# A helical minibinder against an MBL fold metallo-hydrolase

A tryptophan closes the target's chain, at the edge of a site built from hydrophobic strands and polar loops. The target is an MBL fold metallo-hydrolase from Alteromonadales, and the sequence may be one domain of it.

Target sequence: MIVGLFCTHVNAQSQSLELEAVSVSKNVYSVTSPFYGRPTVENKGWNSNSHFIVTTQGVLVFDTGSSEHIGNAIIAAVKRVTEQPIRWVVNSHSHADHWLGNAAFAKLGAELISTSLSAETMKSDGSVDVKAFFNMTKGATGESTLAIPTSTSPYFW

Starting binder, 92 residues: MTEEEYRRILSIEEPPEAKIIAAAYIVALAFEKDDSDSLDPDEINEVIEDFAEVFGLTPEQAEELSNQANKSNQSDSDLLLMVLSFFAEKFF

A model of the two together, with the target as the first chain:
């Protein structure tokens, strides 16, 4: 029987990130982190906010966190509130904790959107950023695949 | 982005989804320009002015939005949530 070890089992084995989407207004949701600042073992790299809007044509997600693990947790949060497909991701800028979850969304076929300068910076810095978050979280962020936005011109719209 | 490109994307004939994406892109341009997780009041006002012009806000509506933005914590999340909530109410 698991007596005093129940807490250890819960802390160690069940820690997939279960992120909650909170309704801010009709069709607008926030996936808010209680942490900010540096990535740590405790926050597992979840140190920024994401948001999403449910539209009649799909879901737009704004920022994807610092890893594919976080990206997948955001996807799960979206799916708990809507059956609409995730169609678009917009990245606010090129800081690691806002876009390194992009690959999870790209695997769903979502269009990745950013400014061209952000995409250029992601290309130059992304591999170093993945390694930095991996080290600072003692591996919790994993080895995220880089998914650089290719929709960087408003003309395509 | 040139002003004409913004206007073409955000014409009144575009579907609401394109307008919301363009609004989020305008916020992204402001953060890219500053390369920061936050904007100061002048930068926030510039975003609101661009926003008001693109979406045809009255001066009263733009002033109200600017006042609300400058009262918040002024993080990228607070500004974005305010902008998205405004447009979700208007378009959905």
């Amino acid at each position: 029987m698991i007596v005093g070890l129940f807490c250890t089992h819960v802390n160690a084995q069940s820690q997939s990130l279960e992120l909650e989407a909170v309704s801010v207004s009709k069709n607008v949701y926030s996936v808010t982190s209680p942490f900010y600042g540096r990535p740590t073992v405790e926050n597992k790299g979840w140190n920024s906010n994401s948001h999403f809007i449910v539209t009649t044509q799909g879901v737009l997600v704004f920022d994807t966190g610092s890893s594919e693990h976080i990206g997948n947790a955001i996807i799960a949060a979206v799916k708990r509130v809507t059956e609409q497909p995730i169609r678009w991701v917009v990245n606010s800028h090129s800081h690691a904790d806002h876009w390194l979850g992009n690959a999870a969304f790209a695997k769903l076929g979502a269009e990745l959107i950013s400014t061209s300068l952000s995409a250029e910076t992601m290309k130059s810095d992304g591999s170093v950023d993945v390694k930095a978050f991996f080290n600072m979280t003692k591996g919790a962020t994993g080895e995220s695949t880089l998914a650089i936005p290719t929709s960087t011109s408003p003309y395509f719209w | 982005m040139t002003e004409e490109e913004y206007r073409r994307i955000l014409s009144i004939e575009e579907p609401p989804e394109a307008k919301i994406i363009a609004a989020a892109y305008i916020v992204a341009l402001a953060f890219e320009k500053d390369d920061s997780d936050s904007l100061d009041p002048d930068e926030i006002n510039e975003v609101i002015e661009d926003f008001a012009e693109v979406f045809g806000l009255t001066p009263e509506q733009a002033e109200e939005l600017s006042n609300q933005a400058n009262k918040s914590n002024q993080s990228d999340s607070d500004l974005l949530l305010m902008v998205l909530s405004f447009f979700a109410e208007k378009f959905f």

Every structure and change in binding here is computed, and none is measured. Each mutant is made from and compared with the template, the best design so far. All replacements are in the binder, whose helices 2 and 5 supply most of the contact.

## Helix 2 and the binder's edges

Q: After E17L+Y25E+F31V+L84F, does predicted binding go down?

A: Yes, steeply, and no reliable pose emerges. In the template, E17 hydrogen-bonds to target T56, Y25 lies against target T115 and P154, F31 grazes target S92 and H93, and L84 meets target I53. Losing a polar partner and putting a charge beside a proline ring are both plausible costs.

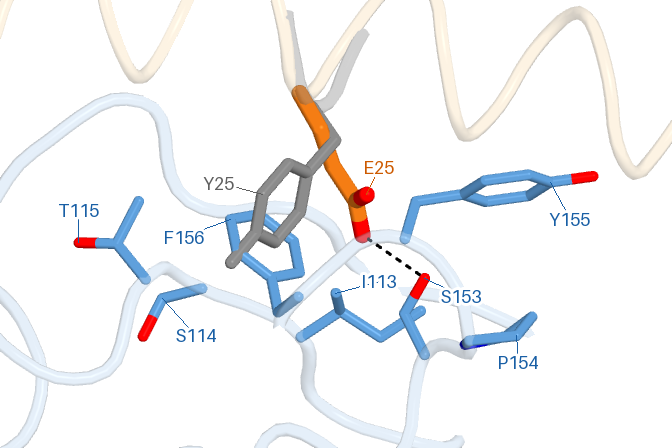
Y25E near target T115 and P154, with the old side chain gray, the new one orange and target residues blue. Here and below, any dashes link polar atoms that lie close in one sampled model; some don't hold up in repeat predictions, and the text doesn't count them.

Q: Is R8H+D37E+F92K expected to keep, gain or lose binding?

A: It is likely to keep it, and the template stays. H8 retains arginine's contact with target Y155 and adds a hydrogen bond to the target P154 backbone. The longer E37 still bonds to target H93 and H95, while K92 gives up target T55. Small gains and losses may cancel.

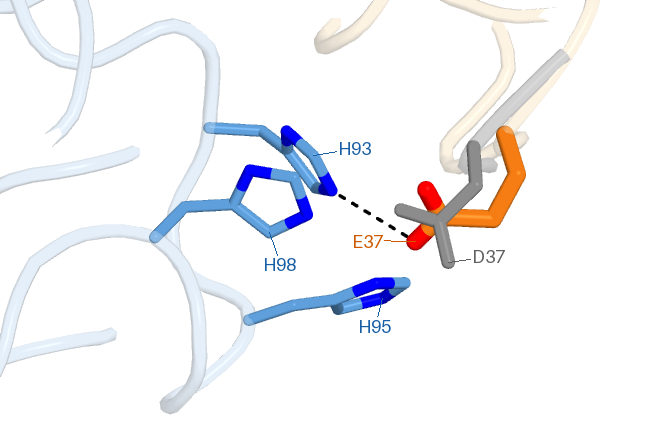
D37E beside target H93, H95 and H98.

Q: Assume E14T+E17Q+A22I+Y25M were introduced. Is binding predicted to drop?

A: Yes, it is predicted to drop. T14 loses a faint touch on target W157, Q17 bonds to target Q57 instead of T56, and I22 meets target F156 instead of W157. M25 still reaches target T115 but loses P154 and the bond to the T152 backbone, which a methionine side chain is poorly equipped to make.

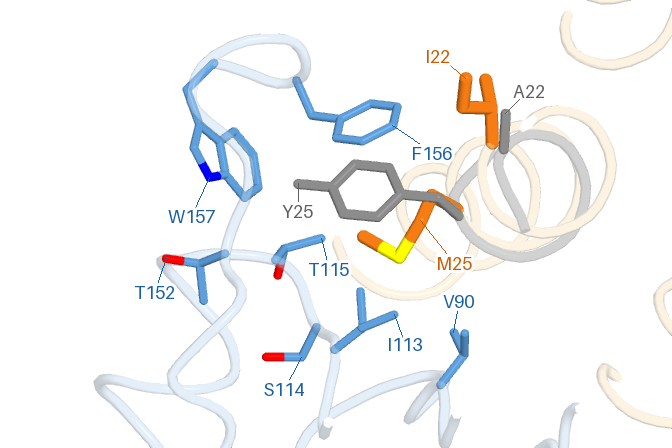
Y25M and A22I near target T115, T152, F156 and W157.

Q: After R8A+I9L+I20L, does predicted binding go down?

A: No, it goes up, and this mutant becomes the template. In helix 1, A8 touches target P154 as well as Y155, while L9 keeps P154 and releases W157. In helix 2, L20 adds target L60 to I53. Leucine's branching may suit that hydrophobic patch, though the gain belongs to the whole set.

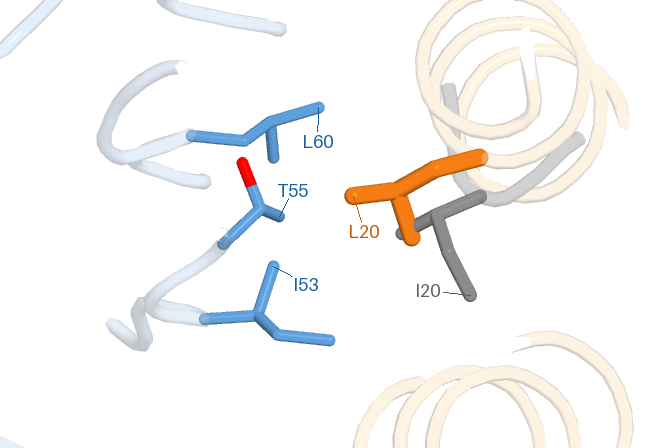
I20L beside target I53, T55 and L60.

## The strand surface under helices 2 and 5

Q: Is E17G+I21Y+S77N expected to keep, gain or lose binding?

A: It is likely to lose a great deal, and its placement is uncertain. The template's E17 rests against target Q57 and W88, I21 sits among target W88, I113 and W157, and S77 bonds to target H51. Glycine can loosen a helix, and tyrosine may be too large for the isoleucine's niche.

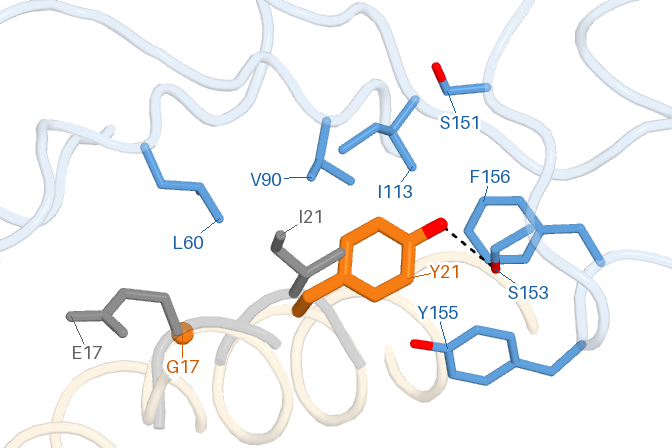
I21Y and E17G near target L60, V90 and I113.

Q: Assume V27T+S77K+L84I were introduced. Is binding predicted to drop?

A: Yes, a drop is predicted. T27 sits closer to target F62 than valine does, and I84 preserves contact with target V28 and I53. K77 touches target N49 but loses serine's hydrogen bond to H51, suggesting that a short polar side chain fits better here.

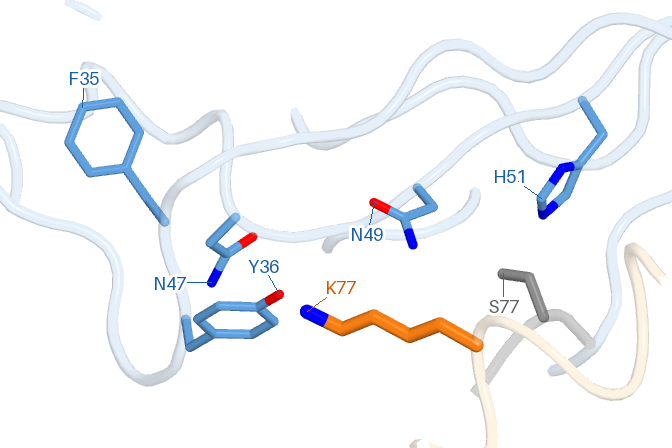
S77K near target N49 and H51.

Q: After I21Y+E32Q+S36L+L80M, does predicted binding go down?

A: Yes, sharply, with no trustworthy pose. In the template, E32 bonds to target T115, S36 skims target H93 and H95, and L80 covers target H51 and F62. Tyrosine at binder position 21 again accompanies an unresolved complex, which hints at crowding near target W88 without proving it.

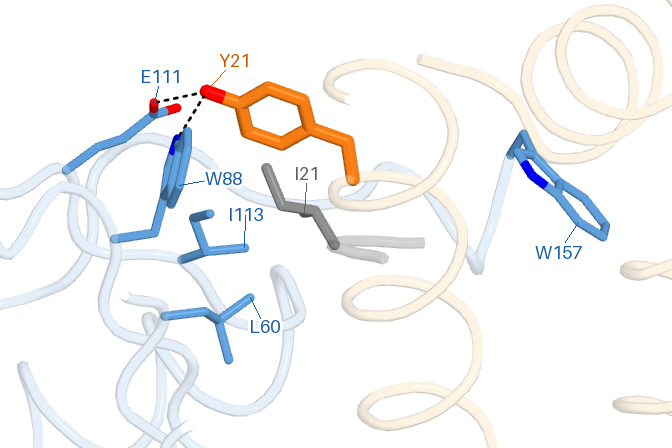
I21Y near target L60, W88, I113 and W157.

Q: Is F31I+L80A+E89D expected to keep, gain or lose binding?

A: It is likely to gain a great deal, and it becomes the template. I31 keeps phenylalanine's contacts with target S92 and H93, while D89, like E89, has no steady partner. A80 retains target F62 and vacates H51, which now bonds to the binder's S77 backbone. Smaller side chains may let the helices settle closer.

In the binder's loop, D35 and D37 lose bonds to target H95 and H93, respectively, but D37 also escapes the like charge of target D97.

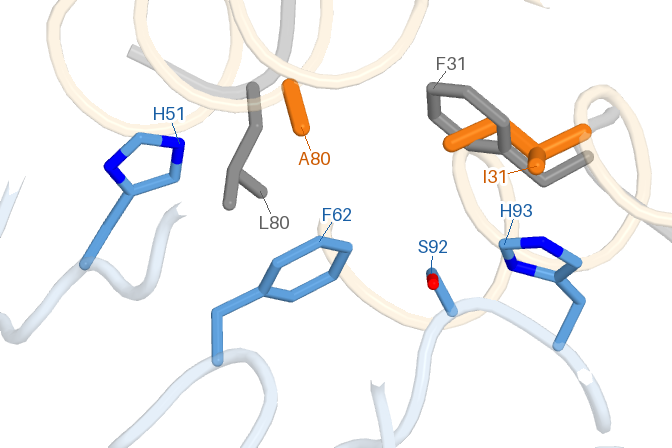
F31I and L80A near target H51, F62, S92 and H93.

Q: Assume L29K+I44V+L81A were introduced. Is binding predicted to drop?

A: Yes, a large drop is predicted. K29 only brushes target T115, which leucine rests against, and A81 keeps target H51 but loses V24 and S30. Position 44, in binder helix 3, makes no steady target contact either way. These contacts do not settle which replacement is responsible.

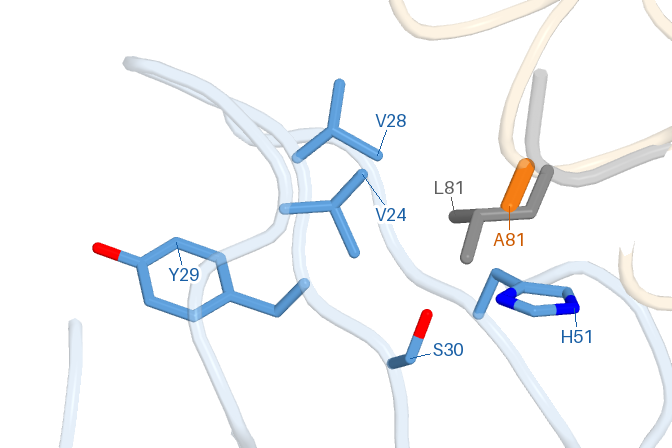
L81A near target V24, S30 and H51.

## The loops around target S92 and T115, and their flanks

Q: After A28S+E32T+A80N, does predicted binding go down?

A: Yes, a long way. S28 and N80 keep their contacts with target S92 and F62, respectively, but bring polar groups into close quarters. T32 bonds to the target S92 backbone and abandons glutamate's bonds to target T115 and S118. Threonine is probably too short to reach them.

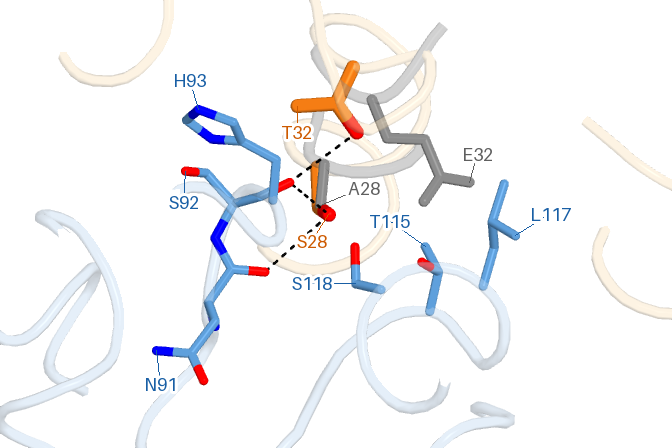
E32T and A28S near target S92, T115, L117 and S118.

Q: Is I31S+L81N+F92N expected to keep, gain or lose binding?

A: It is likely to lose heavily, and the model cannot place it with confidence. The template's I31 meets target S92 and H93, L81 meets target V24, S30 and H51, and F92 meets target T55. Making all of them polar may leave groups buried without hydrogen-bond partners.

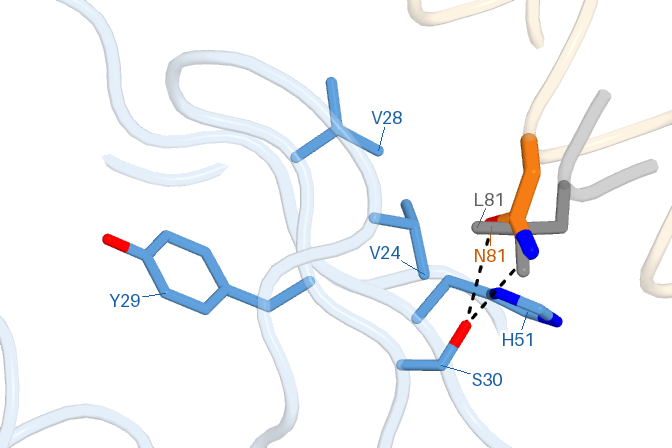
L81N near target V24, S30 and H51.

Q: Assume I12L+Y25W+L29F were introduced. Is binding predicted to drop?

A: Yes, it is predicted to fall far. L12 and W25 both lose the template's contact with target W157, although W25 keeps target T115 and P154 and bonds to the S114 backbone. F29 still meets target T115. The larger rings may disturb the fit, which a new hydrogen bond does not rescue.

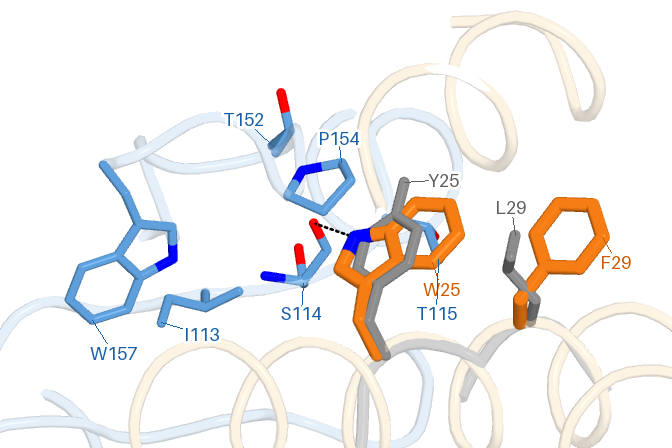
Y25W and L29F near target S114, T115, P154 and W157.

Q: After I12K+E32I+S85N, does predicted binding go down?

A: Yes, greatly, and no dependable pose is found. The template's I12 leans on target W157, and S85 lightly touches target V24, S25 and V28. An isoleucine side chain cannot make E32's hydrogen bonds to target T115 and S118, a plausible part of the loss.

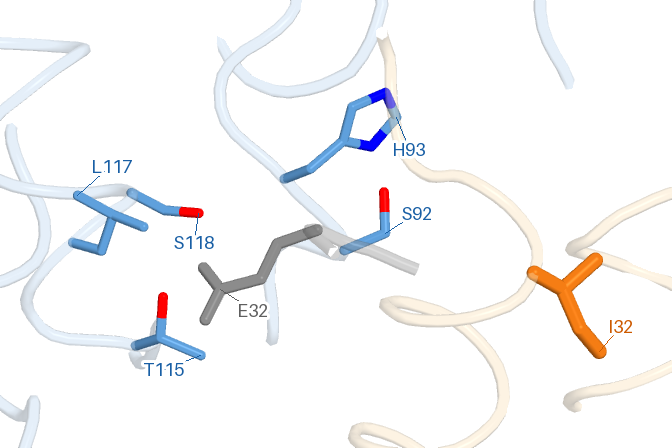
E32I, laid onto the template's pose, near target T115, L117 and S118.

## The hydrophobic patch from target I53 to W157

Q: Is L20M+I21L+Y25N+L84Y expected to keep, gain or lose binding?

A: It is likely to lose much of it, with the pose left unresolved. In the template, L20, I21 and L84 together cover target I53, L60, F62, W88 and I113, while Y25 spans target S114, T115, P154 and W157. Asparagine probably cannot fill that space, and Y84 may crowd the strands.

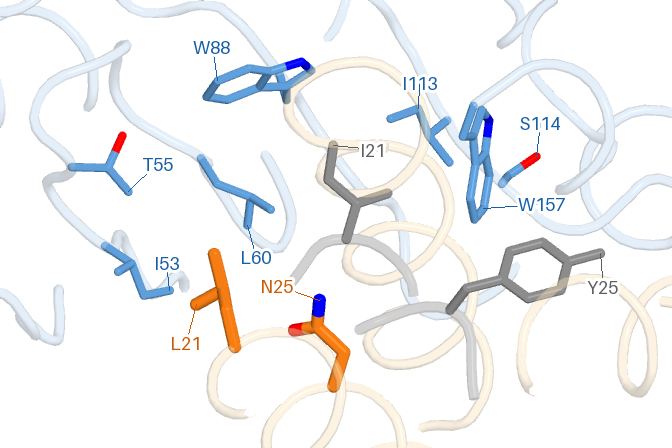
Y25N and I21L, laid onto the template's pose, near target L60, W88, I113 and W157.

Q: Assume A8M+L29Q+L84I were introduced. Is binding predicted to drop?

A: Yes, a steep drop is predicted. M8 loses alanine's contacts with target P154 and Y155, and Q29 only grazes target T115. I84 keeps target I53 and F62, although isoleucine favors a helix less than leucine does. The contacts alone hardly explain so large a fall.

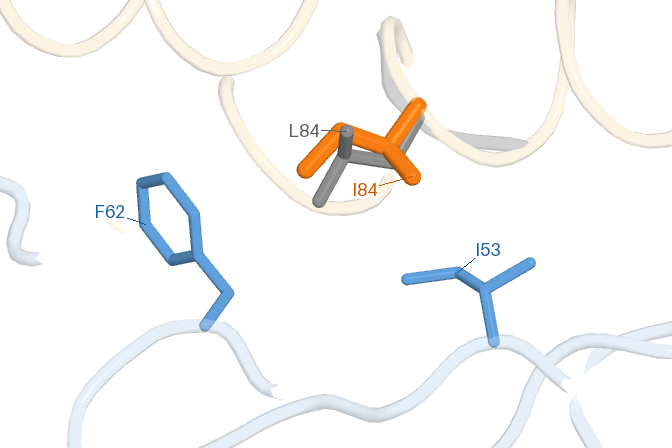
L84I beside target I53 and F62.

Q: After L29K+N70R+L81A+F92L, does predicted binding go down?

A: No, it rises, and this mutant becomes the template. K29 holds contact with target T115, A81 again keeps only target H51, and L92 adds target N27 to T55. Position 70, in binder helix 4, has no steady target contact before or after. Binder V27 and A28 now reach target F62.

L29K and L81A also occur in a mutant that fares far worse, so their effect appears to depend on the accompanying replacements.

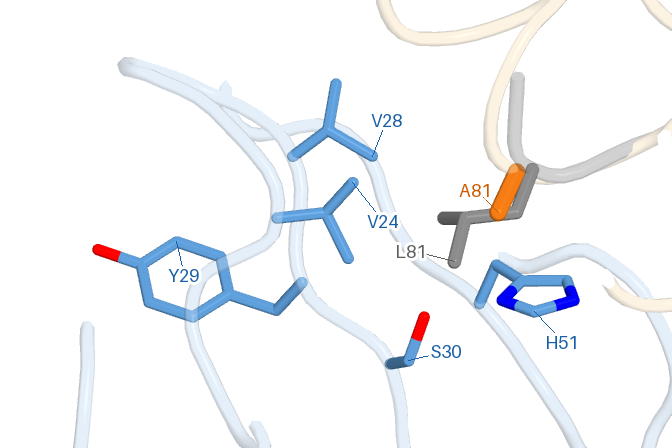
L81A near target V24, V28, S30 and H51.

Q: Is E17Q+L20P+A24L+I31R expected to keep, gain or lose binding?

A: It is likely to lose a great deal, and the pose shifts. Q17 trades target T55 for W157, and P20 loses target I53. L24 adds target L60 to F62 and V90, while R31 bonds to target H93 but leaves S92. Proline may distort helix 2, and leucine may wedge it outward, since binder V27 and A28 both lose target F62.

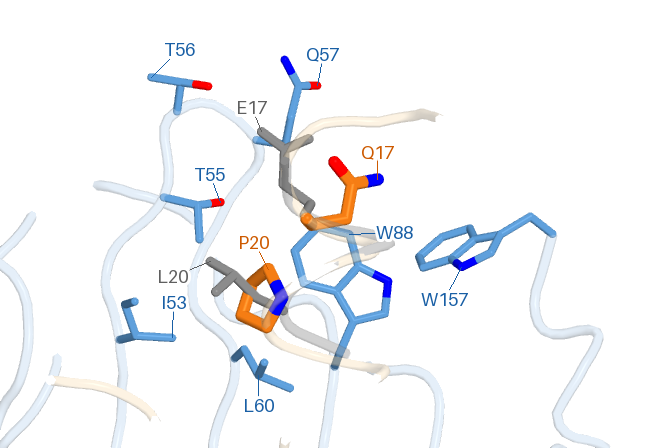
E17Q and L20P near target I53, T55, Q57 and W88.

## Helix 1 and the target's tail

Q: Assume Y6K+L10K+E14D were introduced. Is binding predicted to drop?

A: No, it is predicted to stay level, and the template stands. K6 loses tyrosine's contact with target Y155, while binder positions 10 and 14 have no steady partners before or after. Binder A8 and L9 regain target P154, which may compensate.

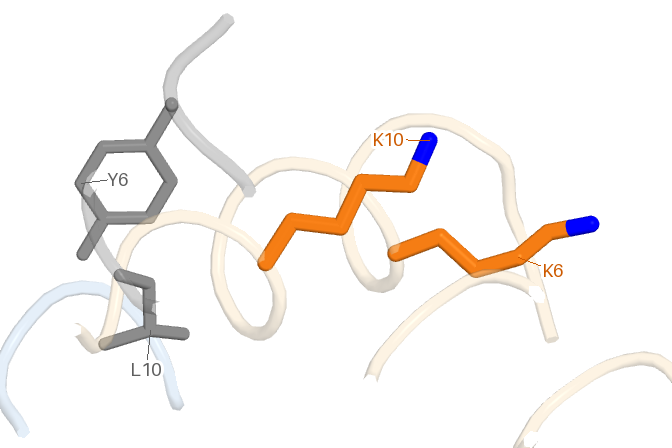
Y6K and L10K, with the old binder laid onto the new pose and no target residue close enough to draw.

## What the target wants

The best design combines R8A+I9L+I20L, F31I+L80A+E89D and L29K+N70R+L81A+F92L. It is predicted to bind far better than the start, with a confidently modelled interface.

Final sequence: MTEEEYRALLSIEEPPEAKLIAAAYIVAKAIEKDDSDSLDPDEINEVIEDFAEVFGLTPEQAEELSNQARKSNQSDSDLAAMVLSFFADKFL

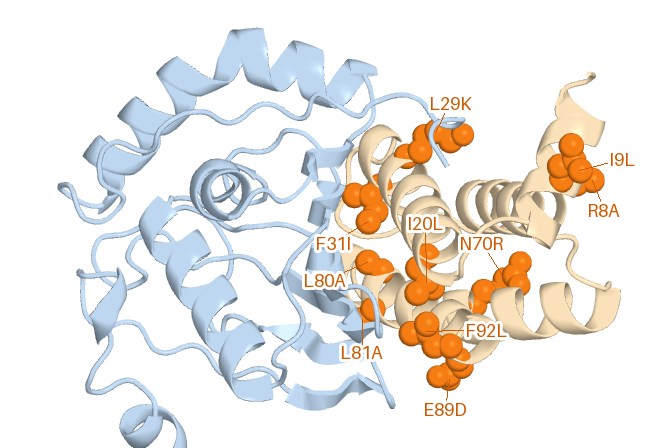
The final complex, with the target pale blue, the binder pale orange and side chains that differ from the start as orange spheres.

No replacement is tested alone, so these preferences are inferred. The predictions favor aliphatic side chains at binder L20, I21 and L84 over target I53, L60, F62 and W88, with small A24, A28 and A80 against target F62. They favor binder I31 beside target S92 and H93, and the ring of binder Y25 between target T115 and P154.

The favored polar anchors are binder E32, reaching target T115 and S118, and binder S77, bonding to target N49 and H51. Binder E17 suits the rim by target Q57 and W88. Helix 1 appears more tolerant of change.

The predictions disfavor glycine or proline in helix 2, extra bulk at binder positions 21, 24 and 84, polar groups in place of the close-fitting alanines, and giving up binder Y25 or E32.